# Varying a nanobody against a Vibrionales HPt domain

The nanobody in this post covers a mostly helical surface on an HPt domain-containing protein from Vibrionales. Aliphatic and aromatic side chains from neighbouring helices form a nonpolar patch there, with polar and acidic residues nearby.

Target sequence: MLDIDALNAYLDNDREIIFAVLSVYQEDHGNALEEIQELVQQQDWGKLHFIVHTLKGILASFGEETATAALERVEQNTSNKLAPQTDDLSVIYSEVKIINQQIDDVLSTY

Starting nanobody: QGQLVESGGGLVQPGGSLRLSCADAGDSFNSLFMAWYRQAPGKERELVARIILQRIINYADFVKGRFTISRDNAKSTLYLQMNSLKPEDTAMYYCARLADVKRGTFYWGQGTRVTVSA

Folding the sequences together gives this model.
Amino acid sequence: MLDIDALNAYLDNDREIIFAVLSVYQEDHGNALEEIQELVQQQDWGKLHFIVHTLKGILASFGEETATAALERVEQNTSNKLAPQTDDLSVIYSEVKIINQQIDDVLSTY
Amino acid sequence: QGQLVESGGGLVQPGGSLRLSCADAGDSFNSLFMAWYRQAPGKERELVARIILQRIINYADFVKGRFTISRDNAKSTLYLQMNSLKPEDTAMYYCARLADVKRGTFYWGQGTRVTVSA
Repeated sequence: MLDIDALNAYLDNDREIIFAVLSVYQEDHGNALEEIQELVQQQDWGKLHFIVHTLKGILASFGEETATAALERVEQNTSNKLAPQTDDLSVIYSEVKIINQQIDDVLSTY
Repeated sequence: QGQLVESGGGLVQPGGSLRLSCADAGDSFNSLFMAWYRQAPGKERELVARIILQRIINYADFVKGRFTISRDNAKSTLYLQMNSLKPEDTAMYYCARLADVKRGTFYWGQGTRVTVSA
């Protein structure tokens, strides 16, 4: 889960900037779960490495820990041209879905 | 572990320009927040410019119109183009990236010195 309260505090509760940050995340990364699933099916470890590396840095910045740890393990596997482990993918799929719902819920209040 | 390395500082005359670069020697360049801060002698460190999710840019009021923050993801490099420099811009300039919003901690570079003097 994201720490929305910490994000709000960091941005001085500026609703306009907070809305912009979450909207840009949803636009650019809202489909990350589906994109990861497709790249795994295609066994495109190079593109998978890039997307998990990017998403890891962003989620870590939000103070997210669970999906971040799984993304790092997938990043390490794919950097060595190895397939990700199924357990790590399951964590990513579950946690990214929860994160997307959190963001949808917050944005619905605007 | 990423280390931020600033470069491009130097001595310049008033009205001149400099381009600062910040390279991440590690693998954590994709932070939610990247920023430039500055600290003049005897003053507190202050925000110059920040970029959020690579698309949302904020500038301090004293900077409007003179400086431009940008990044090159292929080179993992953050830039600050500084135009129309004034003596008041003399400071150590620091690149920063947010570690996470929970603690509000930043990873800082060692800084690059900018001196604006006739």

All the structures and binding effects described here are computed predictions, and none has been measured. Each step makes one replacement in the best design so far and is compared with that design. Residues are numbered sequentially along each chain, not by an antibody scheme, and CDR1, CDR2 and CDR3 are the binder's three recognition loops.

## Step 1: Lys102→Arg

In the binder's CDR3, Lys102 touches target Asp3 and Gly63 and forms a salt bridge with Glu65. What happens when arginine supplies the positive charge?

Result: Predicted affinity is about the same, and lysine stays. Arginine keeps the bridge, reaches target Ala6 and hydrogen-bonds to the Gly63 backbone, but these additions bring no clear advantage.

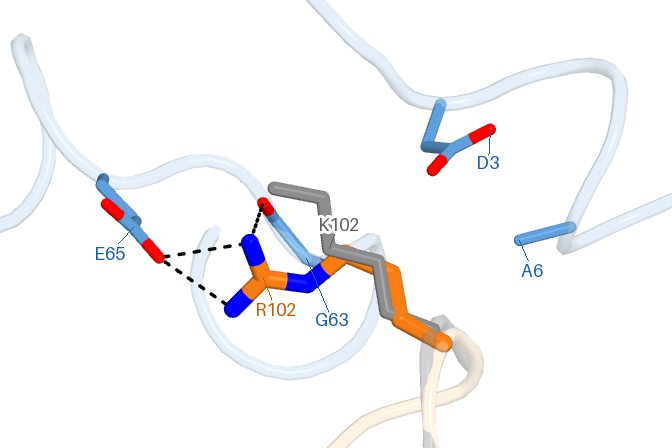
Lys102→Arg, with the old side chain gray, the new one orange, and target Asp3, Ala6, Gly63 and Glu65 blue. These views use one predicted model apiece and draw its polar contacts as dashes; a bond that most other predictions lack is treated as absent in the text.

## Step 2: Asn30→Phe

Asn30 in CDR1 hydrogen-bonds to target His53, rests against Thr54 and shares a backbone hydrogen bond with Ile58. How does an aromatic ring compare?

Result: The variant is a comparable predicted binder and is not adopted. Phenylalanine only grazes target His53 and Thr54, though new contacts elsewhere may offset the lost bonds.

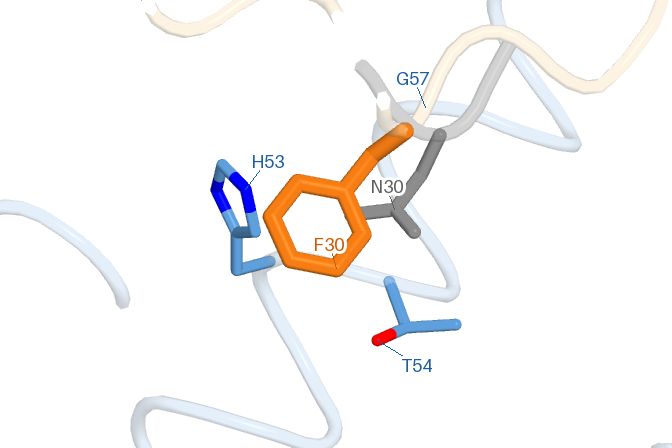
Asn30→Phe beside target His53, Thr54 and Gly57.

## Step 3: Ile52→Leu

Ile52 in CDR2 lies against target Val21. Leucine is the same size but branches farther from the backbone. Does that matter?

Result: Predicted affinity increases, and Leu52 is carried forward. It still touches only target Val21, while CDR1 trades contacts: binder Leu32, for example, gains target Ile58 and loses Phe62. The altered shape may let the loops settle more comfortably.

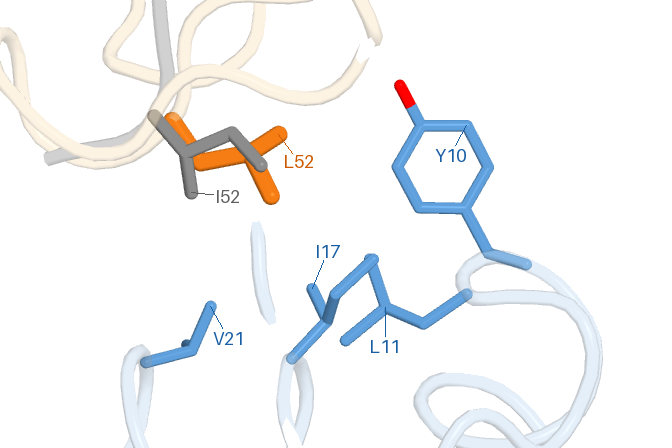
Ile52→Leu with target Tyr10, Leu11, Ile17 and Val21.

## Step 4: Arg55→Ile

Arg55 in CDR2 leans on target Val24 and forms salt bridges with Glu27 and Asp28. How does a nonpolar isoleucine fare here?

Result: It makes a poorer predicted binder, so arginine remains. The contact with target Val24 survives, but both salt bridges disappear, which probably accounts for the decline.

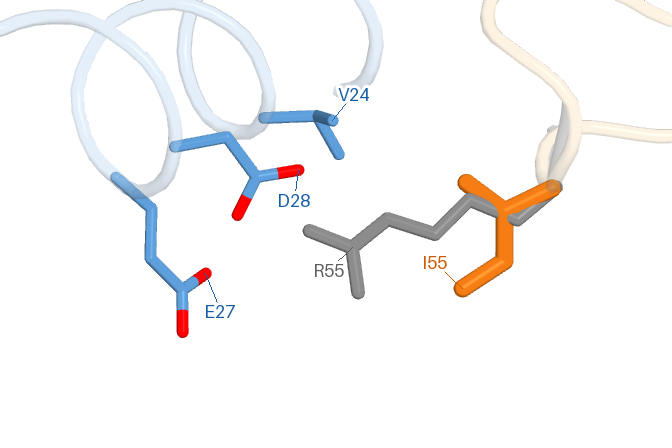
Arg55→Ile facing target Val24, Glu27 and Asp28.

## Step 5: Leu53→Trp

Leu53 in CDR2 nestles among target Val21, Val24, Ile58 and Phe62. What does a much larger hydrophobic side chain do there?

Result: Predicted affinity decreases sharply, and leucine is retained. Tryptophan touches the same residues plus target Tyr25, but CDR1 loses contacts with target His53 and Phe62. The rigid double ring may be too bulky to fit without disturbing its surroundings.

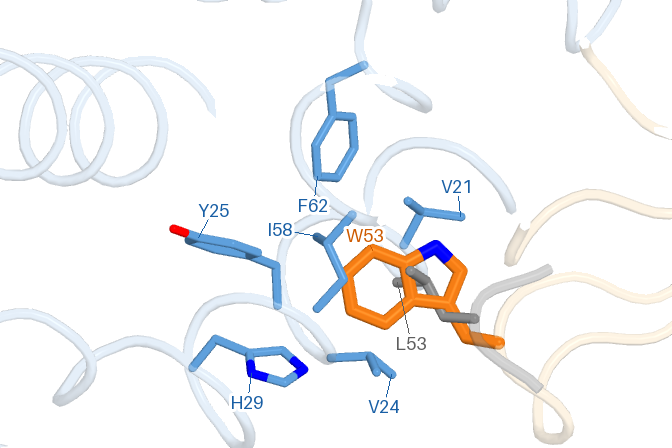
Leu53→Trp among target Val21, Val24, Tyr25, Ile58 and Phe62.

## Step 6: Leu52→Tyr

The binder's Leu52 contacts target Val21. Does the longer reach of tyrosine change things?

Result: Predicted affinity holds roughly level, so Leu52 stays. Tyrosine extends to target Leu11 and Ile17 while keeping Val21. This position apparently has room for a ring, although covering more surface earns no evident benefit.

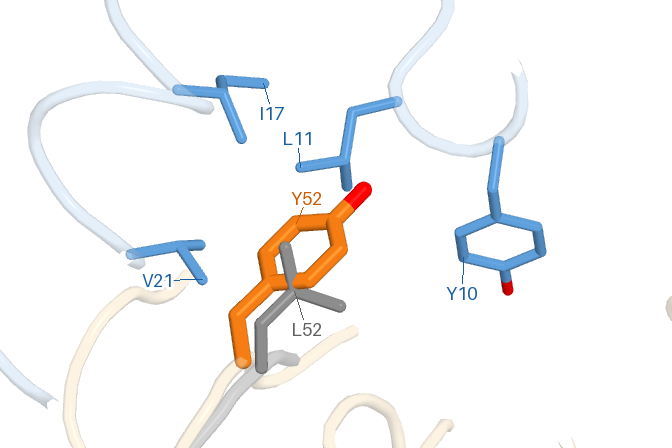
Leu52→Tyr near target Tyr10, Leu11, Ile17 and Val21.

## Step 7: Val101→Asp

Val101 in CDR3 sits against target Ala6, Tyr10 and Phe62. What follows from using aspartate, similar in size but charged?

Result: The replacement is expected to reduce affinity and is dropped. Aspartate finds no lasting target contact, and the salt bridge to target Glu65 passes from binder Lys102 to Arg103. A carboxylate is costly to pull out of water, and this largely nonpolar patch probably offers little in return.

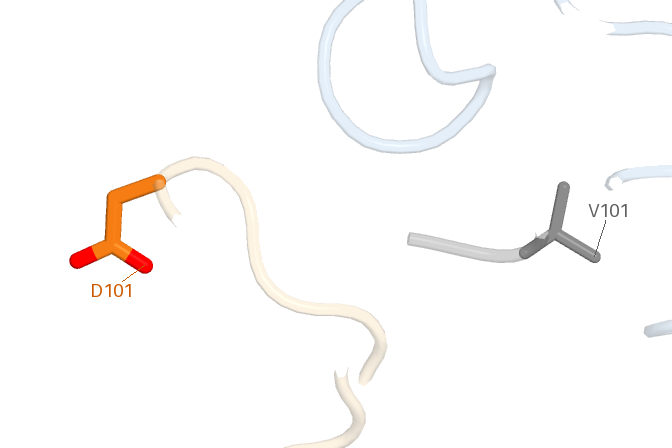
Val101→Asp, with the old binder superimposed on the new pose.

## Step 8: Asn30→Ser

In the best design so far, binder Asn30 rests against target His53. How does a shorter polar residue behave?

Result: Little change in affinity is expected, and asparagine stays. Serine forms a hydrogen bond to target His53, which may be worth about as much as the bonds to water it replaces.

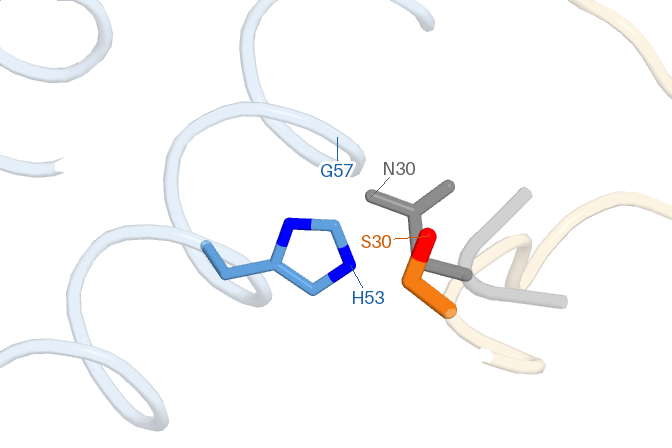
Asn30→Ser next to target His53 and Gly57.

## Step 9: Ile56→Phe

Ile56 in CDR2 covers target Ala20, Val21 and Val24 along one helix. What if a flat phenylalanine ring takes its place?

Result: This is a much poorer predicted binder, so Ile56 remains. The ring touches target Ile17 and Ala20 but leaves Val21 and Val24. Compact, branched isoleucine seems to match the helix surface better.

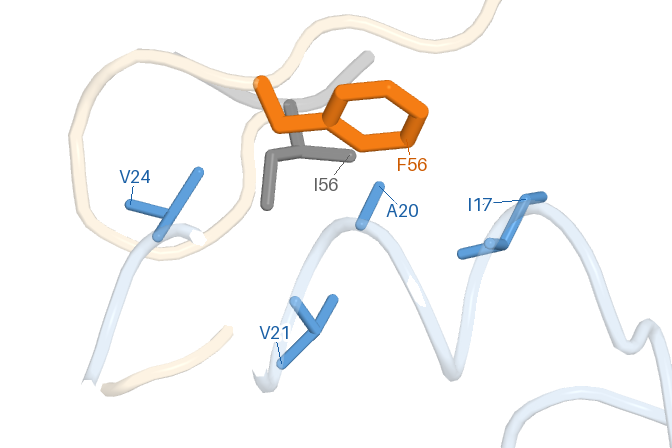
Ile56→Phe alongside target Ile17, Ala20, Val21 and Val24.

## Step 10: Arg50→Ile

Arg50 in CDR2 currently hydrogen-bonds to the backbone of target Tyr10, touches Leu11 and forms a salt bridge with Asp12. What is the effect of isoleucine?

Result: Predicted affinity decreases steeply, and arginine is kept. Isoleucine makes no persistent contact with the target, presumably because it lacks arginine's reach, charge and hydrogen-bond donors.

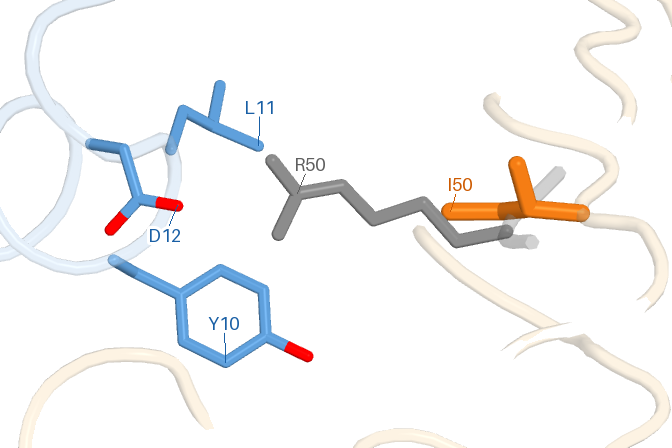
Arg50→Ile with target Tyr10, Leu11 and Asp12.

## Step 11: Ser28→Thr

Ser28 in CDR1 just brushes target His53. Does threonine's extra methyl group make a difference?

Result: The two are similar predicted binders, so serine stays. Threonine makes only glancing contact with target Gly57, suggesting that neither residue is engaged enough for the swap to matter.

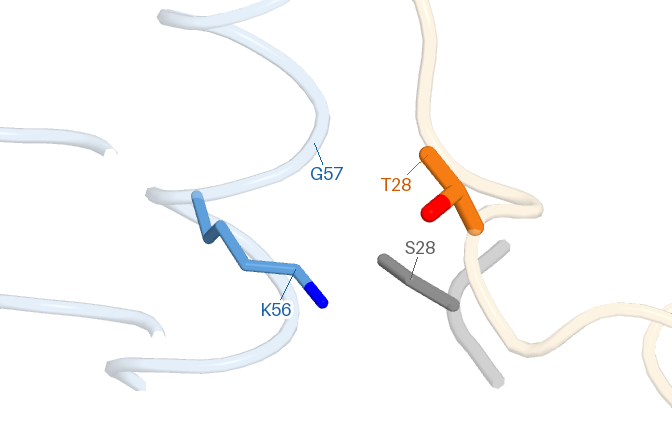
Ser28→Thr near target Lys56 and Gly57, with the old binder overlaid on the new pose.

## Step 12: Met34→Val

Met34 in CDR1 has no stable contact with the target. What comes of replacing it with a shorter, branched valine?

Result: The variant is a better predicted binder and becomes the best design so far. Valine also stays off the target, but binder Leu32 trades target Ile58 for Tyr10 and Val21, and binder Asn30 moves from target His53 to Thr54. The benefit is probably indirect, perhaps through how CDR1 is supported.

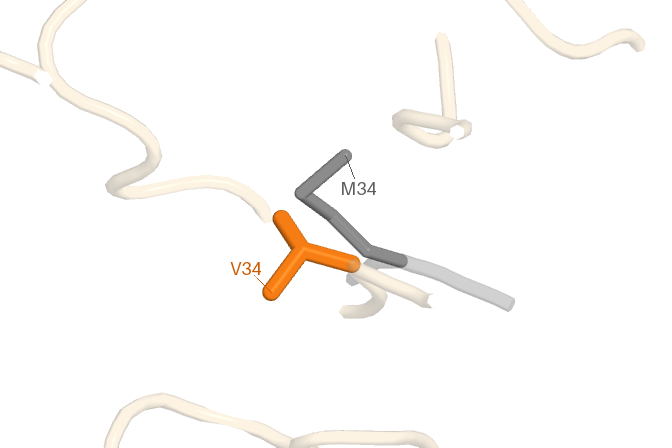
A close view of Met34→Val in the binder.

## Step 13: Leu53→Asp

Binder Leu53 now contacts target Val21, Val24, Tyr25, Ile58 and Phe62. How does the site respond to an acid of similar shape?

Result: Aspartate is expected to reduce affinity greatly, so leucine stays. The position loses its hydrophobic contacts and places a negative charge near target Asp28. Lost packing and repulsion likely both contribute.

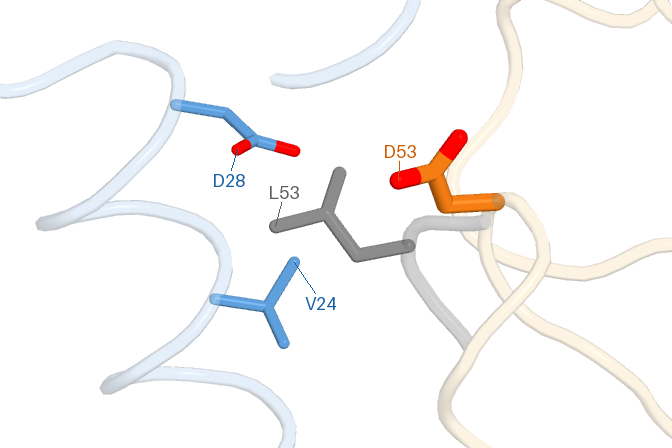
Leu53→Asp by target Val24 and Asp28, with the old binder superimposed on the new pose.

## Step 14: Asp100→Pro

Asp100 in CDR3 touches target Ser61 and Gly63. What happens when proline constrains the backbone here?

Result: The variant is a far poorer predicted binder and is set aside. The nanobody shifts on the target, proline only skims target Ala60 and Thr68, and binder Leu53 loses target Phe62. Despite new contacts from binder Arg103, proline may force a loop shape that suits this surface less well.

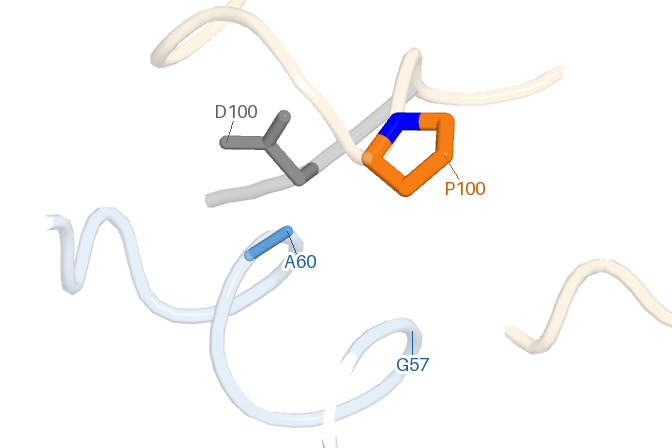
Asp100→Pro near target Gly57 and Ala60, with the old binder overlaid on the new pose.

## Step 15: Arg55→Phe

Binder Arg55 still lies on target Val24 and pairs with Glu27 and Asp28. How does an aromatic replacement perform?

Result: Predicted affinity decreases substantially, and Arg55 remains. Like isoleucine, phenylalanine keeps target Val24 but forfeits both salt bridges. Together, the two variants suggest that nonpolar contact cannot substitute for charge pairing here.

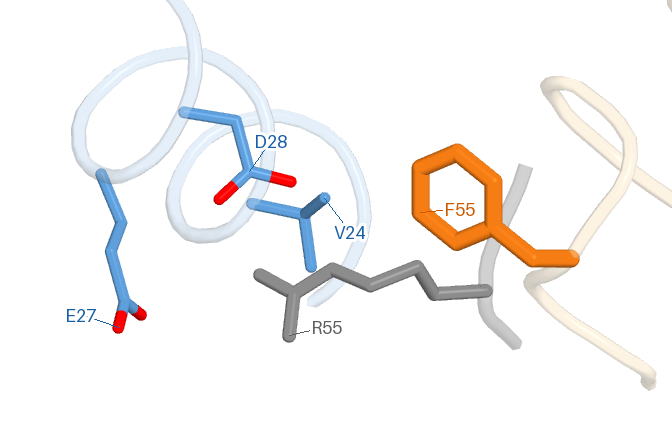
Arg55→Phe opposite target Val24, Glu27 and Asp28.

## Step 16: Phe33→Glu

Phe33 in CDR1 rests against target Tyr10. What does exchanging its ring for a carboxylate do?

Result: The replacement is expected to enhance affinity, and Glu33 is carried forward. Glutamate hydrogen-bonds to target Tyr10, while binder Asp100 loses contact with target Ser61 and Gly63. Tyrosine offers a hydroxyl as well as a ring, which may explain why a polar partner suits this spot.

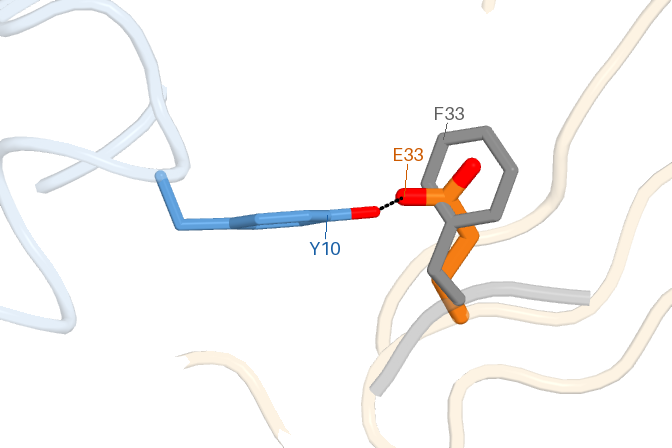
Phe33→Glu beside target Tyr10.

## Step 17: Ser31→Gly

Ser31 in CDR1 lightly touches target Gly57, Ile58 and Ser61. What if its side chain is removed?

Result: Predicted affinity is essentially unchanged, and serine stays. Glycine makes the same faint contacts, so the serine side chain probably contributes little.

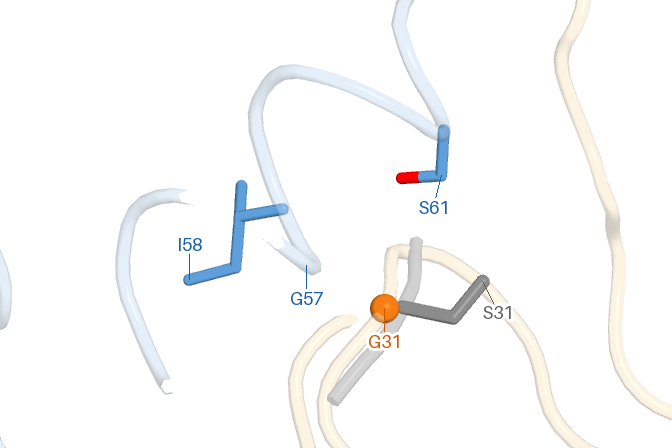
Ser31→Gly with target Gly57, Ile58 and Ser61.

## Step 18: Asn30→Tyr

Binder Asn30 now sits against target Thr54. How does tyrosine, both aromatic and polar, compare?

Result: It gives an about equal predicted binder, so asparagine is retained. Tyrosine spreads across target Phe50, His53 and Thr54. As with phenylalanine and serine, the outcome suggests a tolerant position.

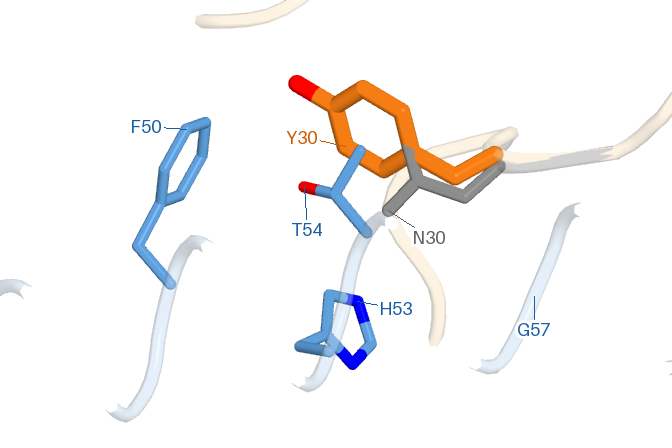
Asn30→Tyr near target Phe50, His53, Thr54 and Gly57.

## The design with Phe33→Glu, Met34→Val and Ile52→Leu

The best design overall is the one from step 16, which carries these three replacements. It is a far better predicted binder than the starting nanobody, and its interface is modelled with confidence.

Final sequence: QGQLVESGGGLVQPGGSLRLSCADAGDSFNSLEVAWYRQAPGKERELVARILLQRIINYADFVKGRFTISRDNAKSTLYLQMNSLKPEDTAMYYCARLADVKRGTFYWGQGTRVTVSA

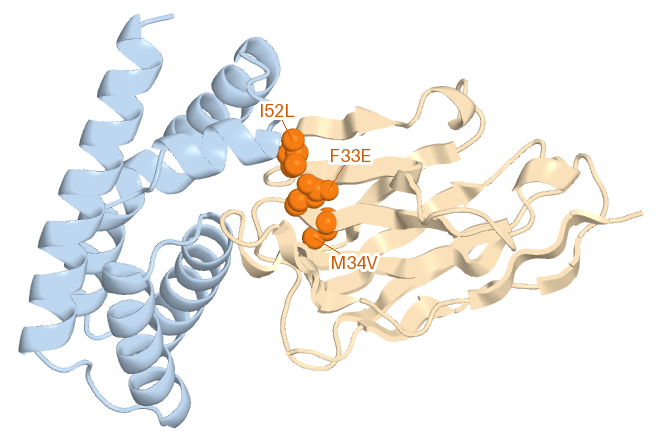
The final complex, with the target pale blue, the binder pale orange, and binder Glu33, Val34 and Leu52 as orange spheres.

## What this target wants from a binder

The predictions favor moderately sized aliphatic side chains on the nonpolar patch. Binder Leu53 and Ile56 cover the area around target Val21 and Val24, while binder Val101 meets target Ala6, Leu7, Tyr10 and Phe62. Binder Leu32 spans both areas, though no replacement tests it. At binder position 52, leucine is favored over isoleucine, and tyrosine does about as well as leucine.

Around that patch, the predictions favor matched polar partners: binder Arg55 for target Glu27 and Asp28, and binder Glu33 for target Tyr10. They also favor keeping binder Arg50, although its contacts are not among the steady ones in the final model, and using valine at position 34, which seems to act indirectly. Binder positions 28, 30, 31 and 102 tolerate the replacements tried, and extra contacts there do not clearly raise predicted affinity.

The binder changes to avoid, according to these predictions, are acids at 53 or 101, bulky rings at 53 or 56, nonpolar substitutes for the arginines at 50 and 55, and proline at 100.